Editing a nanobody against an EfeO-type cupredoxin-like protein

The target is an EfeO-type cupredoxin-like domain-containing protein from Nitrospirota: MKGTLGLMCLALVLAIPTRSLSGDAGQAPNALPTEIEVESITVEIRGRMFIPNHVLLHHDQKTVLRFFNHDTELHTVVAKELFFGVNLNVGGNGASEFGPDGLKRVIIPPEGLLEIQFTPARTGTFSYLCDMPGHDMQAVIVVE

The starting binder is a nanobody, numbered sequentially along its chain, as is the target: EVQLVESGGGLVQAGGSLRLSCVASGILLSSDAMAWYRQPPGNERDWVATIHNVNTYYADSVKGRFTVSRDNAKNTLYLQMNSLEPEDTATYYCWDFDDKIWGQGTLVTVSS

Structure prediction before any mutation:
């Protein structure tokens, strides 16, 4: 604990240059490479495809994963293994369905933008899909 | 064994109304997602409406005319169809997202 403080102090030193929001506008810590920002990625849903169909995330990194449904039909996202046992918040346009093991499904209406806020806890490759009938839509999330 | 049985279809004049029912057995309907689909003659099944908890979602072609609802005490999903048009002619199916099952369907024919 105490010894690791040196690394945290180094991280603070590395923020020597306040990039754009130094004290005046930024809520982000004015710090070096350890300036903690939320990792944000948007997956577009169009023509019954996830775009991109490969997403790279990082374990222990606060993440906002967004899905934007451009189709005129409803889509879902099912990613049971990625979200198993993970604390998360779902916001935006749509709905979330929870089961005993965590988030089972999110539902994204036409023109809906849905956000999942979480911190991935495990590394690996995690498949996800839309489980609307007749939709052959699969993609992966890689957590490093 | 889980089953879904649709009923309430029939022949109706354009501008008329029908209420479809989908009775579930082998499961209790819950706040989980369920949907109505329809298959026009010679076409694919098209999404019509979804209910999840208290939230409802509709295809653009039926917004303002159709209402999906659920009565958990009767283990039944409903579709109230108003201002029916000939384009609404189809076999209507209910769908349960968790069990991934269809009912047998109920035919709605809208005559001009």
């Amino acid at each position: 604990m105490k010894g690791t403080l040196g690394l945290m102090c180094l991280a603070l030193v590395l923020a020597i240059p306040t990039r754009s929001l130094s004290g005046d506008a930024g809520q982000a810590p004015n710090a070096l490479p350890t300036e903690i920002e939320v990792e944000s990625i948007t997956v577009e849903i169009r023509g019954r495809m996830f775009i991109p169909n490969h997403v790279l995330l990082h374990h222990d990194q606060k993440t906002v994963l967004r899905f934007f449904n451009h189709d005129t039909e409803l889509h879902t996202v099912v990613a049971k293994e990625l979200f198993f046992g993970v604390n998360l918040n779902v916001g935006g346009n749509g709905a979330s369905e929870f089961g005993p093991d965590g988030l089972k499904r999110v539902i994204i209406p036409p023109e809906g933008l849905l956000e999942i806020q979480f911190t991935p806890a495990r590394t690996g490759t995690f498949s996800y899909l839309c489980d609307m009938p007749g939709h052959d839509m699969q993609a992966v999330i890689v957590v490093e | 064994e889980v089953q879904l049985v649709e009923s309430g279809g029939g022949l109706v004049q354009a501008g008329g109304s029908l209420r479809l029912s989908c009775v579930a057995s082998g499961i209790l309907l819950s706040s989980d997602a369920m949907a109505w689909y329809r298959q026009p003659p010679g076409n694919e099944r098209d999404w019509v409406a979804t209910i999840h908890n208290v939230n409802t979602y509709y295809a653009d072609s039926v917004k303002g005319r159709f209402t999906v609802s659920r009565d958990n005490a009767k283990n039944t999903l409903y579709l109230q169809m108003n201002s029916l048009e000939p384009e609404d002619t189809a076999t209507y199916y209910c769908w349960d997202f968790d069990d991934k099952i269809w009912g047998q369907g109920t035919l709605v024919t809208v005559s001009s």

All structures and binding outcomes described here come from computational prediction, and none has been measured.

Step 1. Would the W95F variant, edited in the binder's CDR3 loop, bind the target better or worse than its parent, the best design so far?

Result: Far worse than the parent, by prediction. Binder W95 rests against target P133, and with phenylalanine the binder can no longer be placed reliably on the target. Proline rings sit well on aromatic faces, so the smaller ring may cover too little of this one. The starting design remains the parent.

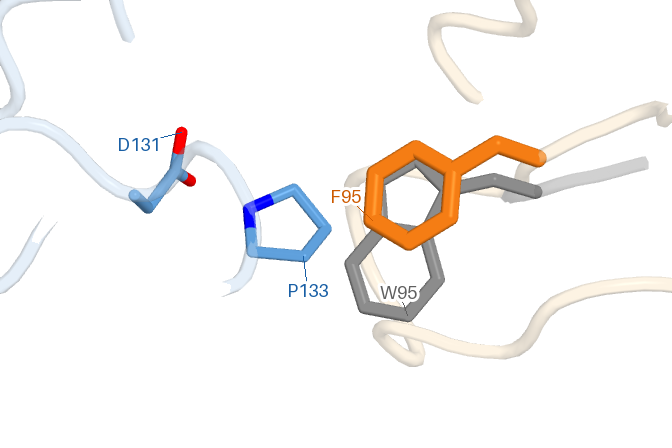
W95F is shown near target D131 and P133, with the old side chain gray, the new one orange and the target's residues blue. In every panel, a dashed line is a polar contact in that particular model; only those that persist from model to model count as bonds in the text.

Step 2. Compared with the parent, does the H52K version, edited in CDR2, have improved binding to the target?

Result: No, predicted binding declines. Binder H52 lies against target E97 and I107, and lysine touches the same residues without forming a salt bridge to the glutamate. The contacts alone do not explain the loss, though a flat ring may fit these strand residues better than a flexible chain. H52 stays.

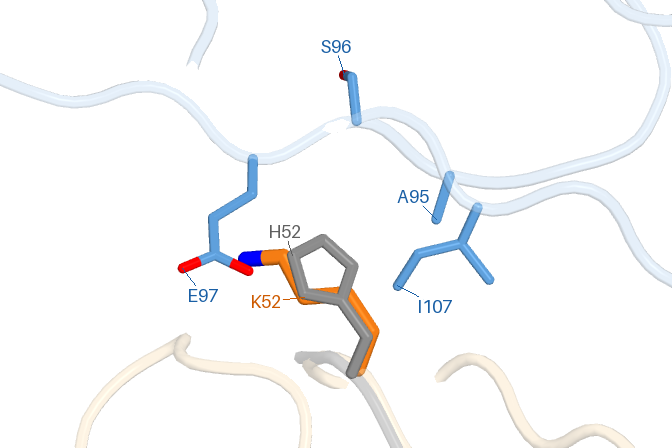
H52K is shown with target A95, S96, E97 and I107.

Step 3. Would K100E, in CDR3, hurt how this binder sticks to the target?

Result: Yes, it is predicted to hurt. Binder K100 forms a salt bridge with target D131, although it also sits near the positive target R105. The glutamate variant has no dependable bound structure. Reversing the charge probably turns attraction to D131 into repulsion, and the edit is dropped.

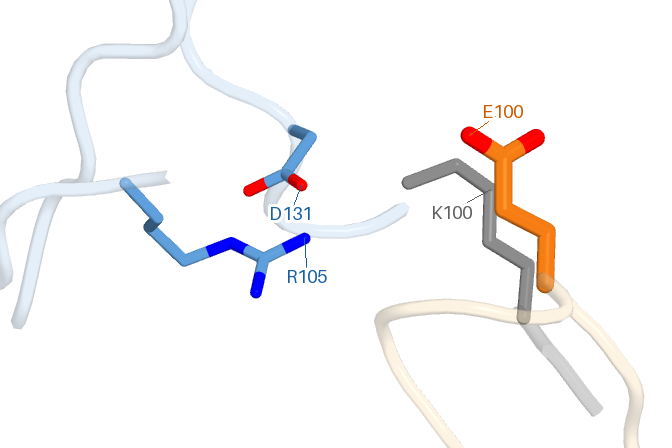
K100E is shown with target R105 and D131.

Step 4. Does D32Q, in CDR1, leave the target bound more firmly than the parent does?

Result: No, about as firmly in the prediction. Binder D32 makes a salt bridge with target K104 but also presses against the like-charged target E97. Glutamine makes no lasting contact with the target. Losing an attraction and a repulsion together may roughly cancel out, and the parent is unchanged.

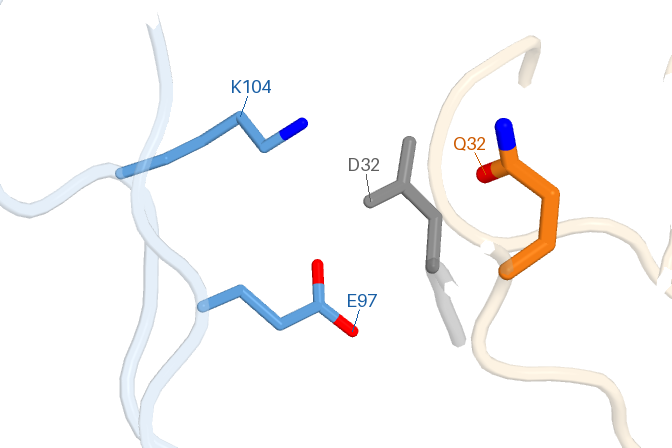
D32Q is shown with target E97 and K104.

Step 5. Would the Y57N variant, edited in CDR2, bind better or worse than the parent?

Result: Worse, as modelled. Binder Y57 spans the nonpolar target residues L74, I107 and P109, whereas asparagine reaches only L74. Elsewhere, binder N55 gains a contact with target A95, and binder K100 loses its salt bridge to target D131. A short polar side chain seems a poor cover for this patch, and the edit is not kept.

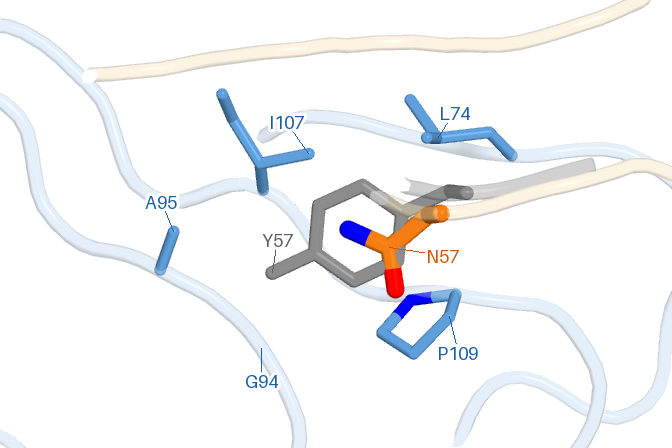
Y57N is shown with target L74, G94, A95, I107 and P109.

Step 6. Does the Y57S version improve on the parent's binding?

Result: No, predicted binding declines sharply. With serine replacing the ring that lies across target L74, I107 and P109, no convincing complex emerges. Serine is smaller than asparagine and fares worse still, which suggests that the position needs a broad nonpolar surface. The parent stands.

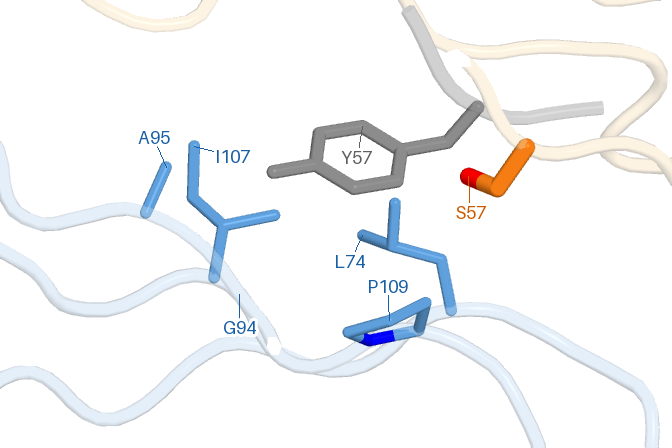
Y57S is shown with target L74, G94, A95, I107 and P109.

Step 7. Would D32N hurt the binder's hold on the target?

Result: No, the prediction shows no real effect. Asparagine keeps the shape of aspartate without its charge, and it gives up both the salt bridge to target K104 and the contact with target E97. As with glutamine, the lost interactions appear to be worth little on balance. The edit is not carried forward.

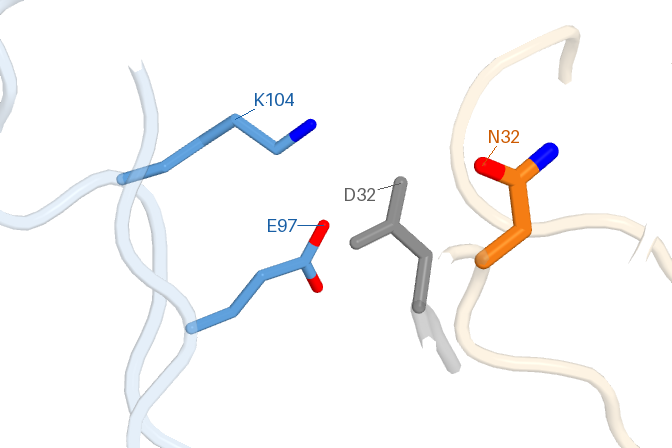
D32N is shown with target E97 and K104.

Step 8. Is the target held more firmly with T50I, in CDR2, than it is by the parent?

Result: No, less firmly, according to the prediction. Threonine and isoleucine both touch target L74, and binder H52 picks up a contact with target S96. These contacts give no clear reason for the decline, although the larger side chain may crowd its neighbours around L74. T50 is retained.

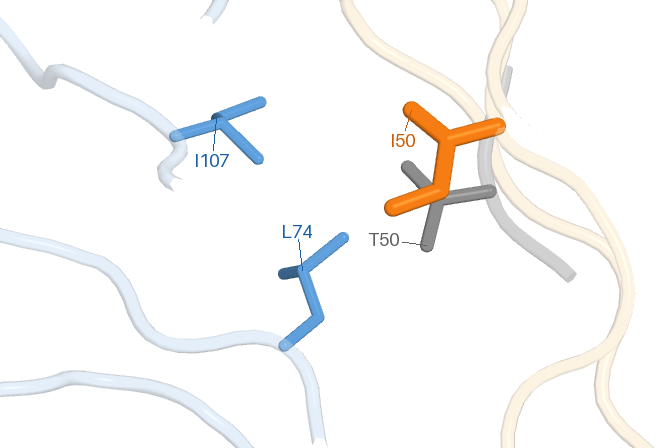
T50I is shown with target L74 and I107.

Step 9. Would the D98T variant, edited in CDR3, bind the target better or worse than the parent?

Result: Much worse, by prediction. Binder D98 forms salt bridges with target K104 and R105, despite having the negative target E97 nearby. With threonine, the binder's position on the target becomes uncertain. A neutral hydroxyl probably cannot replace a carboxylate beside these adjacent positive charges, and D98 stays.

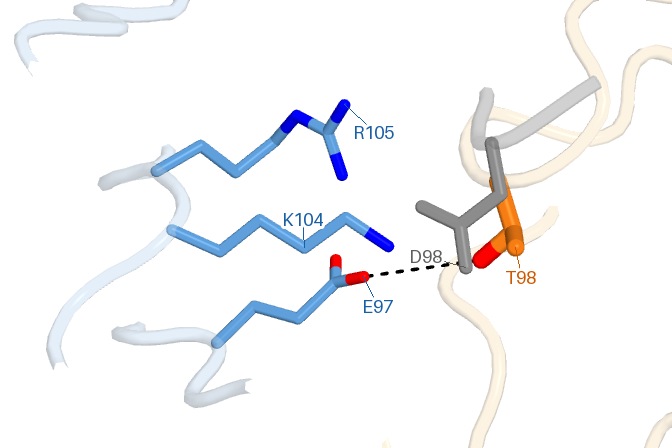
D98T is shown with target E97, K104 and R105.

Step 10. Compared with the parent, does the D32I version have improved binding?

Result: Yes, predicted binding improves. The aspartate's contacts with target E97 and K104 disappear, and isoleucine forms no persistent ones of its own. Removing the charge cannot be the whole reason, because glutamine and asparagine do that without benefit. The contacts leave the gain unexplained, though a branched nonpolar residue might help settle the binder's own loop. The D32I design becomes the parent.

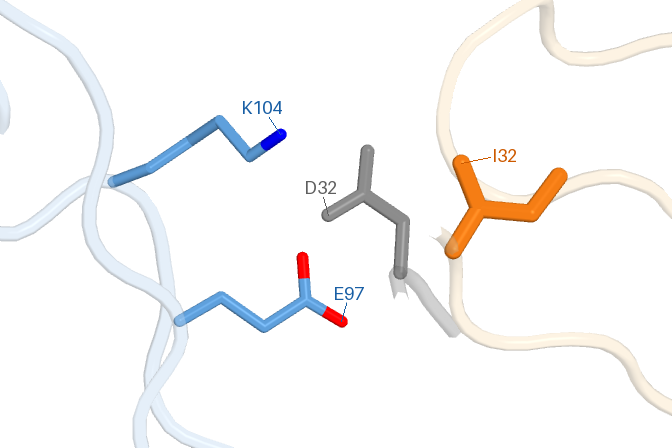
D32I is shown with target E97 and K104.

Step 11. Would W95L hurt how this new parent sticks to the target?

Result: Yes, it is predicted to hurt badly. Leucine replaces the tryptophan that meets target P133, and the variant finds no reliable binding arrangement. Since phenylalanine is also very costly here, nonpolar character alone seems insufficient, and the large indole face is probably what matters. W95 is kept.

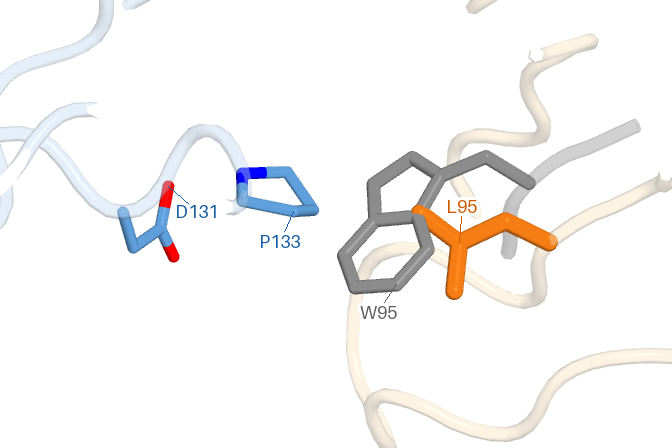
W95L is shown with target D131 and P133.

Step 12. Does F97P, in CDR3, leave the target bound more firmly than the parent does?

Result: No, far less firmly, as computed. Binder F97 lies against target R105 and M132 and makes a backbone hydrogen bond to R105. The proline variant cannot be positioned with confidence. Proline removes the aromatic ring, lacks a backbone NH and restricts the loop's shape, any of which could contribute. The edit is discarded.

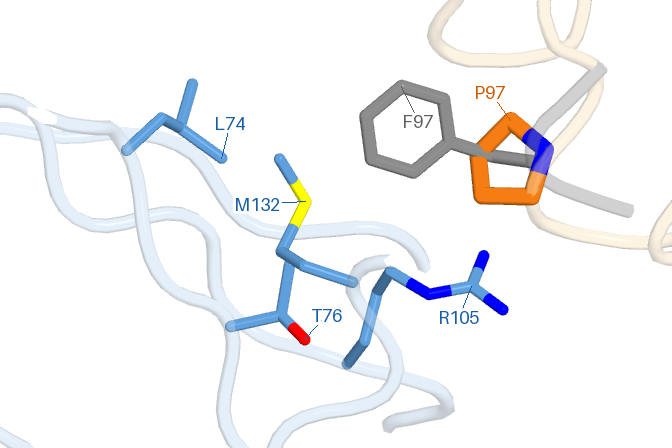
F97P is shown with target L74, T76, R105 and M132.

Step 13. Would the K100N variant bind better or worse than the parent?

Result: Worse, in the prediction. Binder K100 both touches target D131 and forms a salt bridge with it, whereas asparagine only grazes target P133. A neutral residue avoids the like charge of target R105, but that relief apparently does not repay the lost ion pair. K100 stays.

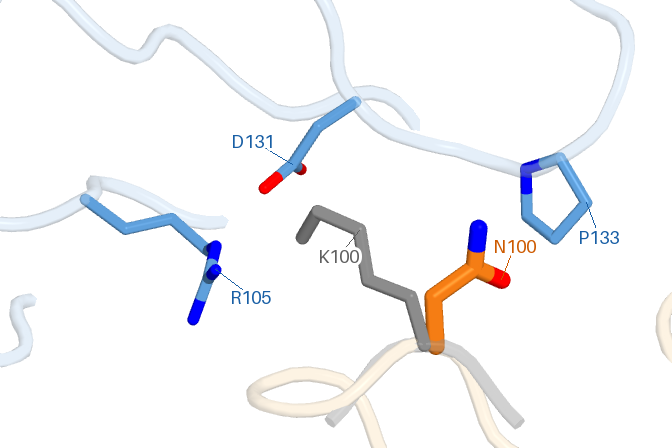
K100N is shown with target R105, D131 and P133.

Step 14. Does the Y57F version have improved binding relative to the parent?

Result: Yes, predicted binding improves greatly. In this parent, binder Y57 touches target L74 and P109. Phenylalanine keeps both and also reaches target G94, A95 and I107, while binder N55 comes against target A95. Only the hydroxyl is removed, so its absence plausibly lets the ring settle further into a largely nonpolar patch. The losses with asparagine and serine fit the same reading. The parent is now D32I+Y57F.

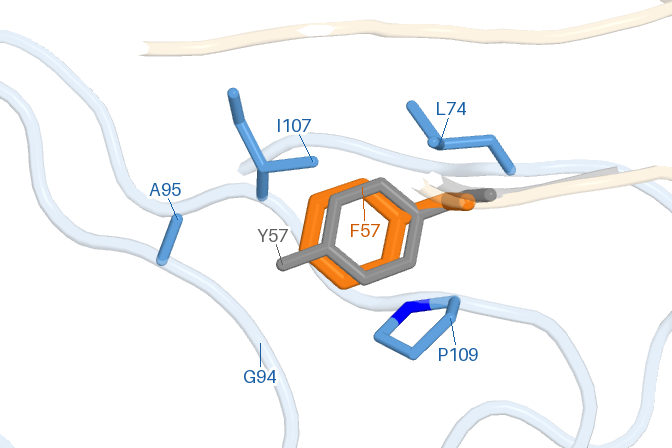
Y57F is shown with target L74, G94, A95, I107 and P109.

Step 15. Would K100A hurt the binder's grip on the target?

Result: Yes, it is expected to hurt. Alanine loses the lysine's salt bridge to target D131 and has no consistent contact of its own. Binder W47 gains a contact with target M132, but that does not make up the difference. Glutamate, asparagine and alanine all fall short, which points to the value of a long, positive side chain here. The parent keeps K100.

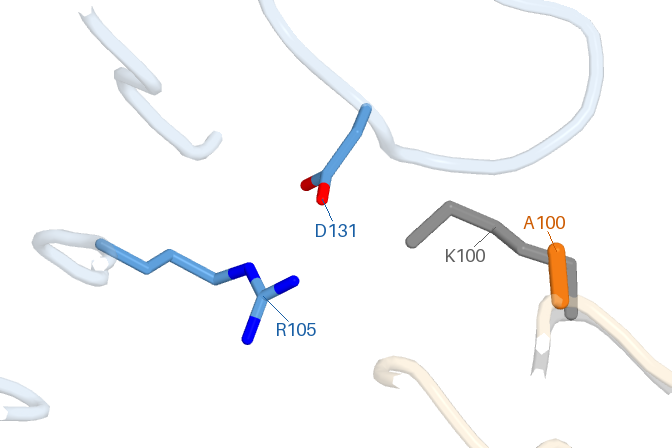
K100A is shown with target R105 and D131.

Step 16. Is the target bound more firmly with A33V, in CDR1, than it is by the parent?

Result: No, it is predicted to be held about as firmly. Binder A33 only brushes target E97 and I107, and valine makes fuller contact with I107. Binder W47 also gains target M132, and binder F97 gains target D131. There seems to be room for valine, but the added contacts bring no clear benefit, and the edit is not adopted.

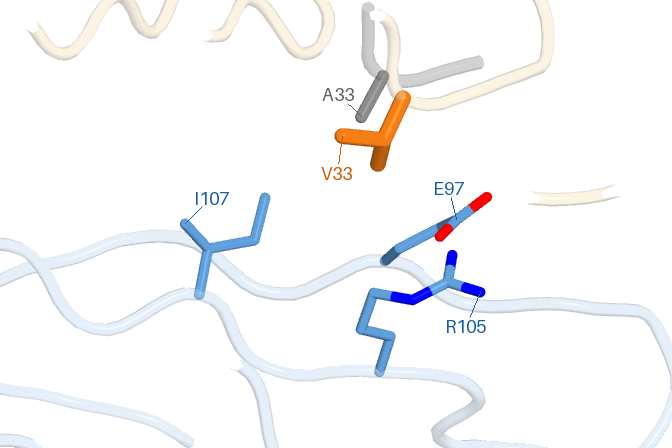
A33V is shown with target E97, R105 and I107.

Step 17. Would the N53E variant, edited in CDR2, bind the target better or worse than the parent?

Result: Neither, as predicted binding is about the same. Binder position 53 has no sustained contact with the target as either asparagine or glutamate. The new charge is probably too far from the interface to matter, and the parent is unchanged.

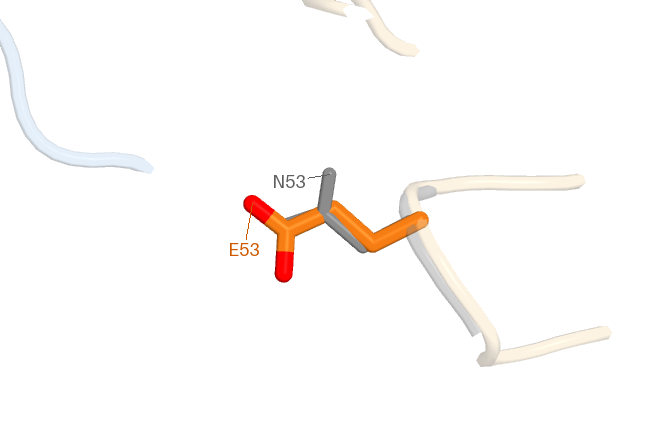
N53E is shown, with no target residue near enough to be drawn.

Step 18. Compared with the parent, does the F97W version have improved binding?

Result: No, predicted binding declines steeply. Binder F97 now sits among target L74, R105 and M132. Tryptophan keeps those contacts and adds target T76 and I107, while binder W47 gains target M132. The extra contacts do not account for the loss, but the bulkier ring may strain a site that phenylalanine already fills. F97 is retained.

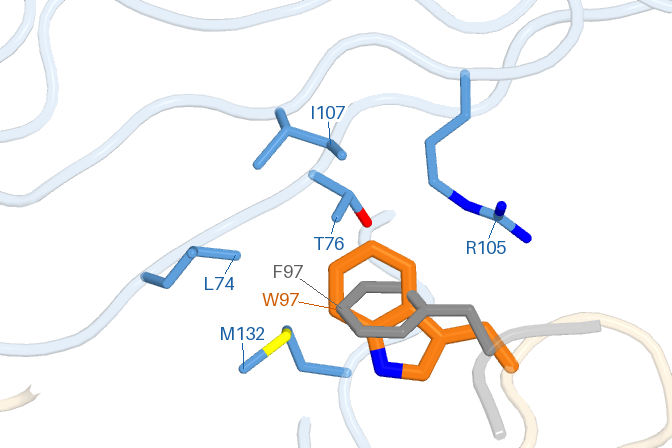
F97W is shown with target L74, T76, R105, I107 and M132.

The best design overall is D32I+Y57F, which has a confidently modelled interface and is predicted to bind far better than the starting nanobody: EVQLVESGGGLVQAGGSLRLSCVASGILLSSIAMAWYRQPPGNERDWVATIHNVNTFYADSVKGRFTVSRDNAKNTLYLQMNSLEPEDTATYYCWDFDDKIWGQGTLVTVSS

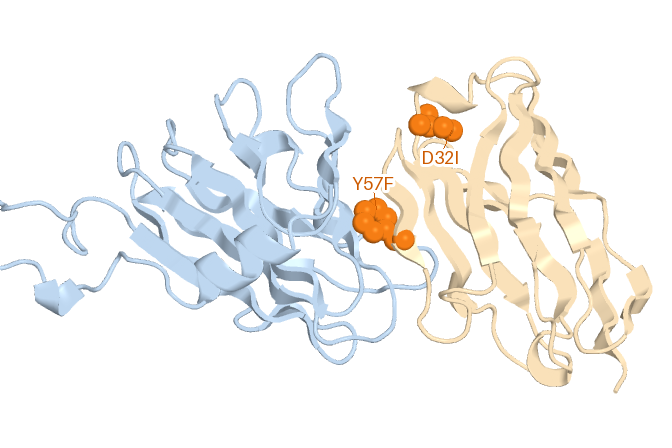
The whole final complex is shown with the target pale blue, the binder pale orange and the side chains from D32I+Y57F as orange spheres.

Against this target, the predictions favor aromatic rings of closely matched size on its nonpolar patches. Binder position 57 does best with phenylalanine, spread over target L74, G94, A95, I107 and P109. Binder position 97 favors phenylalanine among target L74, R105 and M132, while binder position 95 favors tryptophan against target P133. The binder's framework adds contacts that no edit tests, with Y37 and W102 on target P133, and W47 on target E73, L74 and P110.

The predictions also favor two charged anchors in CDR3: aspartate at binder 98 for target K104 and R105, and lysine at binder 100 for target D131. Both appear worth keeping despite a like charge nearby. The salt bridge from binder 32 is dispensable, and isoleucine is preferred there for reasons the contacts do not reveal. The binder tolerates valine at 33 and glutamate at 53 without gain.

The binder edits to avoid, by these predictions, are small polar residues at 57, smaller side chains at 95, proline or tryptophan at 97, isoleucine for T50, lysine for H52, and loss of the charge at 98 or 100. A side chain that fits its patch in size and chemistry is favored over one that simply touches more of the target.